# Changing a minibinder against the CBM3 domain of endoglucanase F

Our target is the CBM3 domain of endoglucanase F: TPGEEFYVEAAVNAAGPGFVNIKASIINKSGWPARGSDKLSAKYFVDISEAVAKGITLDQITVQSTTNGGAKVSQLLPWDPDNHIYYVNIDFTGINIFPGGINEYKRDVYFTITAPYGEGNWDNTNDFSFQGLEQGFTSKKTEYIPLYDGNVRVWGKVPD

We start from this minibinder: SFEELKKKIEEEFKELLKKAKGMSDEEAARELMKFMRESLKKWKEFGKSVDEFAQFMVLLIQEHADADMLDFAFAVYNFFIKNGVN

Modelled complex:
């Protein structure tokens, strides 16, 4: 299936009240046929219901990424804003990710999502993309961070 | 002041990261653990929470550790949070 050729691995480097730091790896292991893509992107989904309940506005939640593998890492973008679902877009458009090269098949991205400090201001446990991730250890394959090739989802799931 | 403490911790962390590149992993881990223990002690003297310190340290690691130090620094951080805050 397409998911066996393109996929995302991720880990939670740190999480707590008011923040999460994610390492995500965008991987192209296509081999039948091998093909590059310069249009890959991934989405990390969050539910900001707790922040909204505390009166925190979207512009008070920041996404920071210093080591980004060449990606453009967005602030929170709307997915289903009526239900408070937003996402970070990790966009490798213009960067060819090609299977089979030592340095070409994979890109690693680190990013932190931060809300204003305060008890109950942020809850990682209700975030779609946080599901199944392990803290502080080796990245693992996750279907809850979908990967797109252009407009086509080639890996993973999206929230309902 | 508390803001002066945060600035001092940040500057000391940046210098420690520079020094850590010349250390073995064992030595660097010990120095990072020592740094976090001493910094947390001062943090608590201002009446601030461990959780707020944890957030501050994550941001410092992300901002100042370069690509070849990031995984190591987060590994030591996670160990500290689980074992060294008490």
């Amino acid at each position: 299936t397409p998911g066996e050729e393109f996929y995302v691995e991720a880990a939670v480097n740190a999480a707590g009240p008011g923040f999460v730091n994610i390492k995500a790896s965008i991987i192209n292991k296509s081999g039948w046929p091998a093909r590059g893509s310069d249009k890959l992107s991934a989405k990390y989904f969050v539910d900001i219901s707790e922040a909204v309940a505390k009166g925190i506005t979207l512009d008070q939640i920041t996404v920071q990424s210093t080591t980004n593998g060449g990606a453009k890492v967005s602030q929170l973008l709307p997915w289903d804003p009526d239900n408070h679902i937003y996402y970070v877009n990790i966009d490798f458009t213009g960067i060819n990710i090609f299977p089979g090269g030592i340095n070409e098949y994979k890109r690693d991205v680190y990013f932190t999502i931060t809300a204003p400090y305060g008890e109950g201001n942020w809850d990682n446990t209700n975030d779609f993309s946080f599901q199944g991730l392990e803290q502080g250890f080796t990245s693992k394959k996750t279907e809850y961070i979908p990967l797109y090739d252009g407009n086509v989802r080639v890996w993973g799931k999206v929230p309902d | 002041s508390f803001e002066e403490l945060k600035k001092k911790i940040e500057e000391e962390f940046k210098e420690l990261l520079k020094k850590a590149k010349g250390m073995s992993d064992e030595e660097a881990a010990r120095e990072l653990m020592k740094f976090m223990r001493e910094s947390l002690k001062k943090w608590k003297e201002f009446g601030k929470s461990v959780d707020e310190f944890a957030q501050f340290m994550v941001l410092l690691i992300q901002e100042h550790a370069d690509a070849d130090m990031l995984d190591f620094a987060f590994a030591v951080y996670n160990f500290f949070i689980k074992n060294g805050v008490n």

Every structure and outcome here comes from computation, not from measurement.

## V58Y/E63L

We begin in the binder's helix 3, where V58 rests on target A14 and F19, and E63 grazes target T66. Once V58Y/E63L is introduced, the binder is predicted to become far weaker.

The variant cannot be placed reliably on the target, so we have no new contacts to read. Tyrosine may be too large for the valine's space, though either change could be responsible. The starting design remains the current lead.

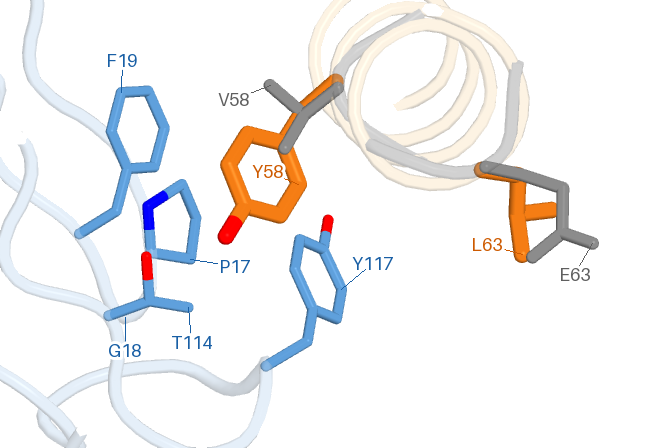
V58Y/E63L, with the old binder overlaid on the new pose: old side chains are gray, new ones orange, and target P17, G18, F19, T114 and Y117 blue. Throughout, dashed lines are the polar contacts of just the one model drawn; only those that persist from model to model count as bonds in the text.

## L70Q/F74Q

In helix 4, binder L70 lies against target T67 and Y110, and binder F74 against target N13 and N21. The predicted effect of L70Q/F74Q on binding, judged against the current lead, is a large reduction.

No dependable pose emerges. Glutamine presumably cannot replace the packing these hydrophobic side chains supply together, even against largely polar partners.

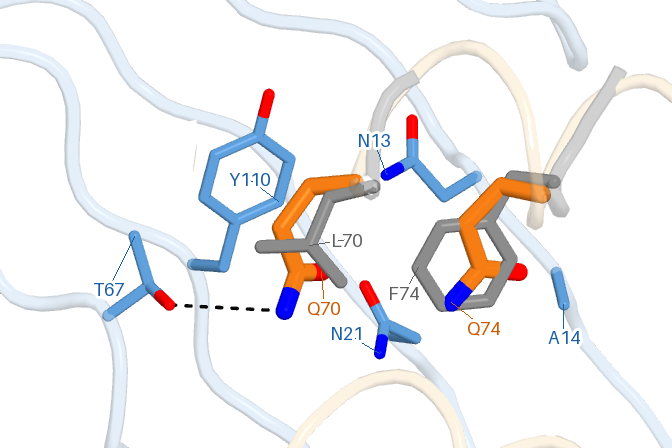
L70Q/F74Q beside target N13, A14, N21, T67 and Y110.

## E63A/A73Y/K82Y

Binder E63 only brushes target T66, while binder A73 and K82 make no lasting target contact. We note that the E63A/A73Y/K82Y variant is predicted to bind less tightly than the current lead.

The alanine still brushes T66, and neither tyrosine engages the target. Elsewhere, binder S49 trades its hydrogen bond to target Y117 for packing, and binder D51 comes near the similarly charged target E119. Those shifts might hurt, but the changed positions offer no clear explanation.

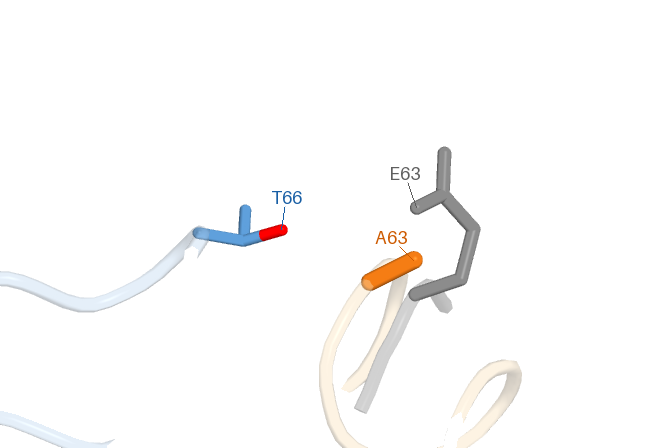
E63A beside target T66.

## Q62E/L70A

Binder Q62 hydrogen-bonds to target N21 and T112 and to the backbone of Q64 and T112. Binder L70 covers target T67 and Y110. If Q62E/L70A goes ahead, we expect the current lead to be roughly matched as a binder.

The glutamate bonds to target Q64 and T66, while the alanine retains only target Y110. New polar contacts may offset lost packing. Neither change is carried forward.

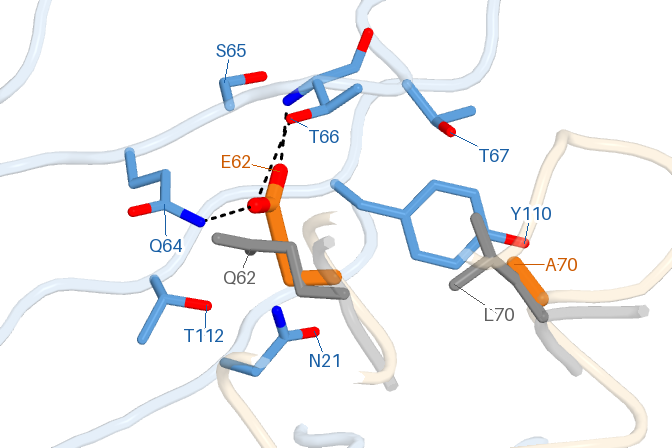
Q62E/L70A among target N21, Q64, T66, T67, Y110 and T112.

## D51G

Now take binder D51, which leans on target P17 from helix 3. We score D51G, and the predicted verdict is a gain.

The glycine just skims target Y117. Binder Q55 gains a hydrogen bond to the backbone of target A115, and binder A75 meets target F137, although binder S49 and Q62 lose hydrogen bonds. Removing the aspartate may let the helix settle differently, or ease repulsion from target E119. This variant becomes the current lead.

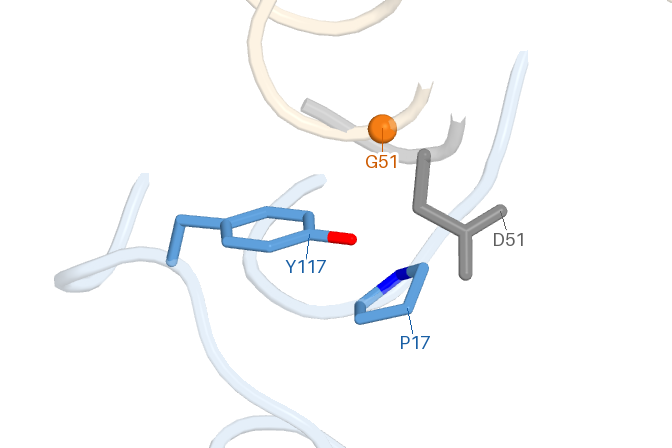
D51G beside target P17 and Y117.

## L70Y/A75M

Binder L70 sits against target T67 and Y110, and binder A75 against target F137. Should L70Y/A75M be made, recognition of the target is predicted to deteriorate.

Both positions keep their partners, and the tyrosine adds a hydrogen bond to target N21. But binder Y77 loses target A14, so the added bulk may disturb how helix 4 lies. We keep the current lead.

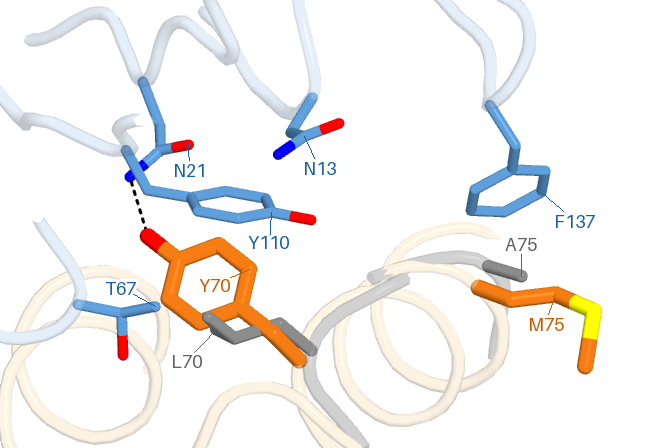
L70Y/A75M among target N13, N21, T67, Y110 and F137.

## Q55V/Q62M/E63K

Binder Q55 bonds to the backbone of target G18 and A115 and touches F19 and T114. Binder Q62 bonds to target N21, T112 and the Y110 backbone, and binder E63 now bonds to target T66. Once Q55V/Q62M/E63K is introduced, the modelled binder becomes weaker.

The valine keeps target F19, the methionine touches target Y110 and bonds through its backbone to T66, and the lysine only grazes T66. Losing the side-chain hydrogen bonds is a plausible cause, though we cannot divide the blame.

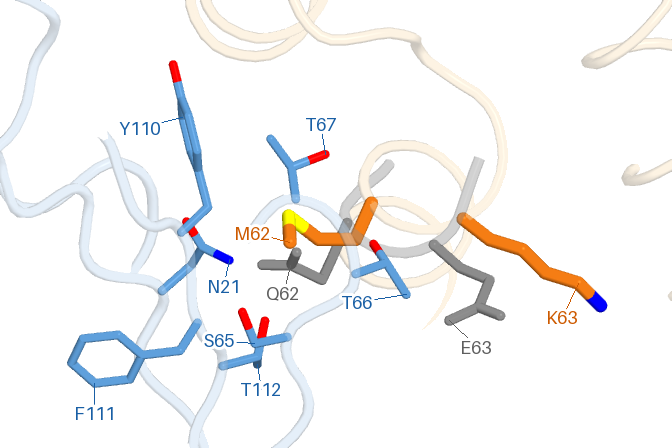
Q62M/E63K among target N21, T66, Y110 and T112.

## V58M/Q62L

Binder V58 nestles against target A14 and F19, while binder Q62 has its bonds to target N21, Y110 and T112. Judged against the current lead, the computed effect of V58M/Q62L on binding is a large reduction.

We get no trustworthy pose. Leucine cannot make glutamine's side-chain hydrogen bonds, and methionine may crowd position 58, as we suspect tyrosine does.

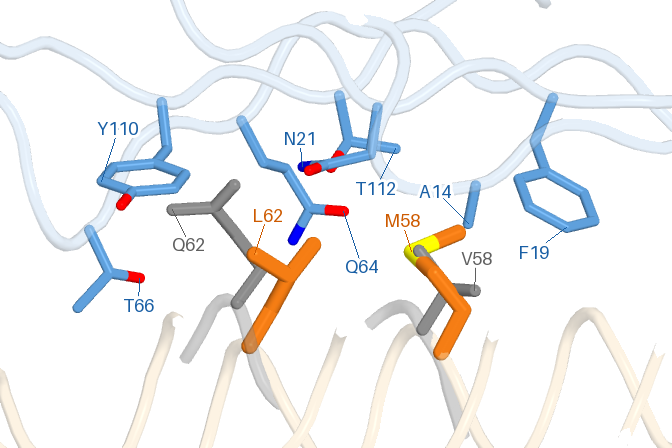
V58M/Q62L among target A14, F19, N21, Y110 and T112.

## Q62D/F74W

Here the same binder Q62, bonded to target N21, Y110 and T112, changes alongside binder F74, which covers target N13 and N21. We note that the Q62D/F74W variant is predicted to bind more tightly than the current lead.

The aspartate hydrogen-bonds to target Q64, T66 and T112. The tryptophan keeps the old partners and adds target A14 and Y110. A short carboxylate seems to suit those amide and hydroxyl donors, while a broader ring spans more of the strands. Both changes join G51 in the current lead.

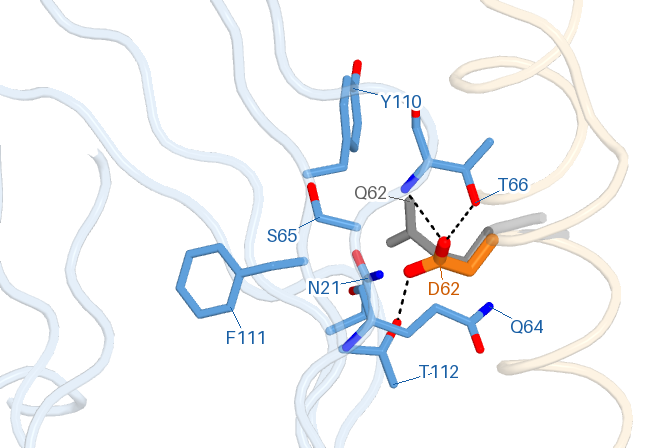
Q62D among target N21, Q64, T66, Y110 and T112.

## G51D/W74F

Binder G51 lightly contacts target F19 and Y117, and binder W74 spans target N13, A14, N21 and Y110. If G51D/W74F goes ahead, the current lead is expected to remain the better binder, by a slight margin.

The aspartate meets target P17 and Y117, but the smaller ring loses target Y110, and binder D62 loses its bond to target Q64. Undoing both changes costs little, which hints that D62 contributes in its own right.

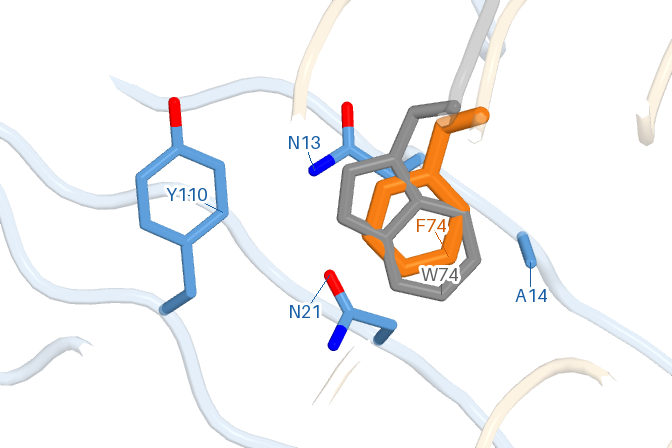
W74F beside target N13, A14, N21 and Y110.

## G51F/Q55A/L70Y

Binder G51 skims target F19 and Y117. Binder Q55 presses on both and bonds to the target backbone at G18 and A115, while binder L70 covers target T67 and Y110. We score G51F/Q55A/L70Y, and the predicted verdict is a heavy loss.

The pose is too uncertain to interpret. Added bulk at 51 and 70, the removal of glutamine's hydrogen bonds, or both could be responsible.

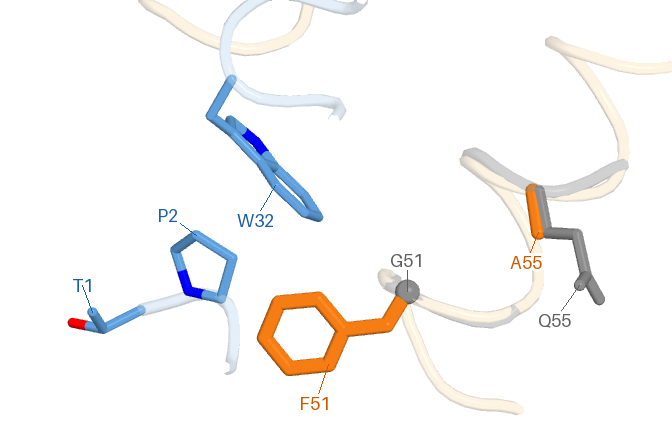
G51F/Q55A, with the old binder overlaid on the new pose, near target T1, P2 and W32.

## E63N/N78T

Binder E63 brushes target Q64 and T66, and binder N78 bonds to the backbone of target N13. Should E63N/N78T be made, predicted recognition of the target deteriorates sharply.

Yet the asparagine bonds to target Q64, and the threonine keeps the backbone bond and touches target Q135. Binder L59 does lose target T114, but the contacts do not explain so large a drop.

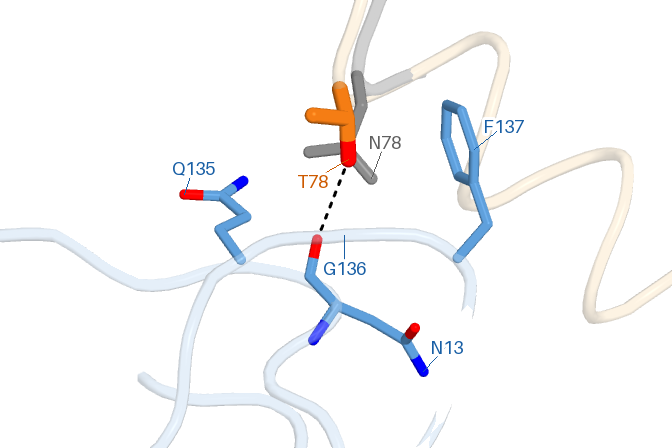
N78T beside target N13, Q135, G136 and F137.

## E52Y/Y77V

Binder E52 rests on target Y117, and binder Y77 on target A14. Once E52Y/Y77V is introduced, we have a far weaker binder in the prediction.

The new tyrosine still meets Y117, but the valine makes no lasting contact. Hydrogen bonds also vanish from binder D62 to target T112 and from binder N78 to target N13. The ring at 77 may help seat the binder, although this variant does not isolate it.

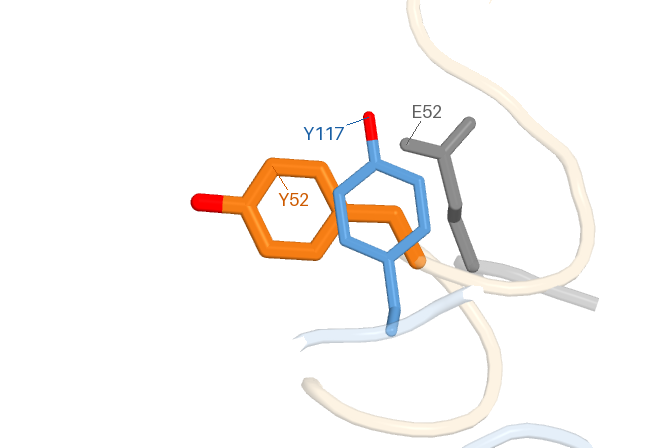
E52Y beside target Y117.

## E63K/N78S/I81M

Binder E63 grazes target Q64 and T66, binder N78 bonds to the target N13 backbone, and binder I81 has no steady target partner. The predicted effect of E63K/N78S/I81M on binding, against the current lead, is a slight improvement.

The serine gives up the backbone bond and touches target F137, while contacts at 63 and 81 stay as they are. A small side chain may fit better beside F137, but that is tentative. We carry all three changes forward.

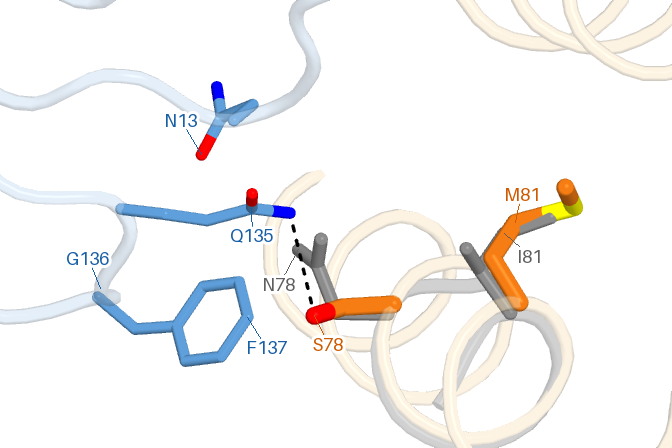
N78S/I81M with target N13, Q135, G136 and F137.

## D51G/Q62D/E63K/F74W/N78S/I81M

These changes together give our best design: SFEELKKKIEEEFKELLKKAKGMSDEEAARELMKFMRESLKKWKEFGKSVGEFAQFMVLLIDKHADADMLDFAWAVYSFFMKNGVN

It is predicted to bind far better than the starting design, with moderate confidence in the modelled interface.

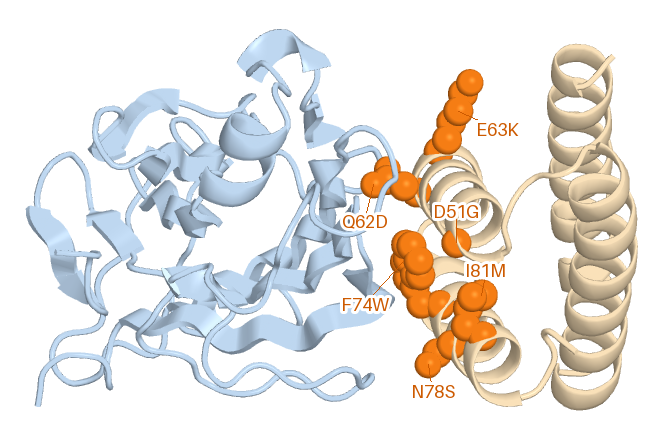
The whole final complex, with the target pale blue, the binder pale orange, and side chains that differ from the start as orange spheres.

So what does this target want? On binder helix 3, the predictions favor glycine at 51, the only change tested alone. They favor glutamine at 55 to bond with the target backbone, a compact valine at 58 against target F19, and a short hydrogen-bond acceptor, aspartate, at 62 among target Q64, T66 and T112. Binder E52 and L59 add packing against target Y117 and T114.

On helix 4, they favor leucine at 70, a broad aromatic ring at 74, tyrosine at 77 against target A14, and small side chains at 75 and 78 beside target F137. Binder D71, never varied, forms a salt bridge with target K23 and a hydrogen bond to target Y110.

The predictions disfavor variants with extra bulk at 58 or 70, nonpolar replacements at 55 or 62, or loss of the ring at 74 or 77. Each of those warnings comes from combined changes, so treat the blame on any single position as an inference.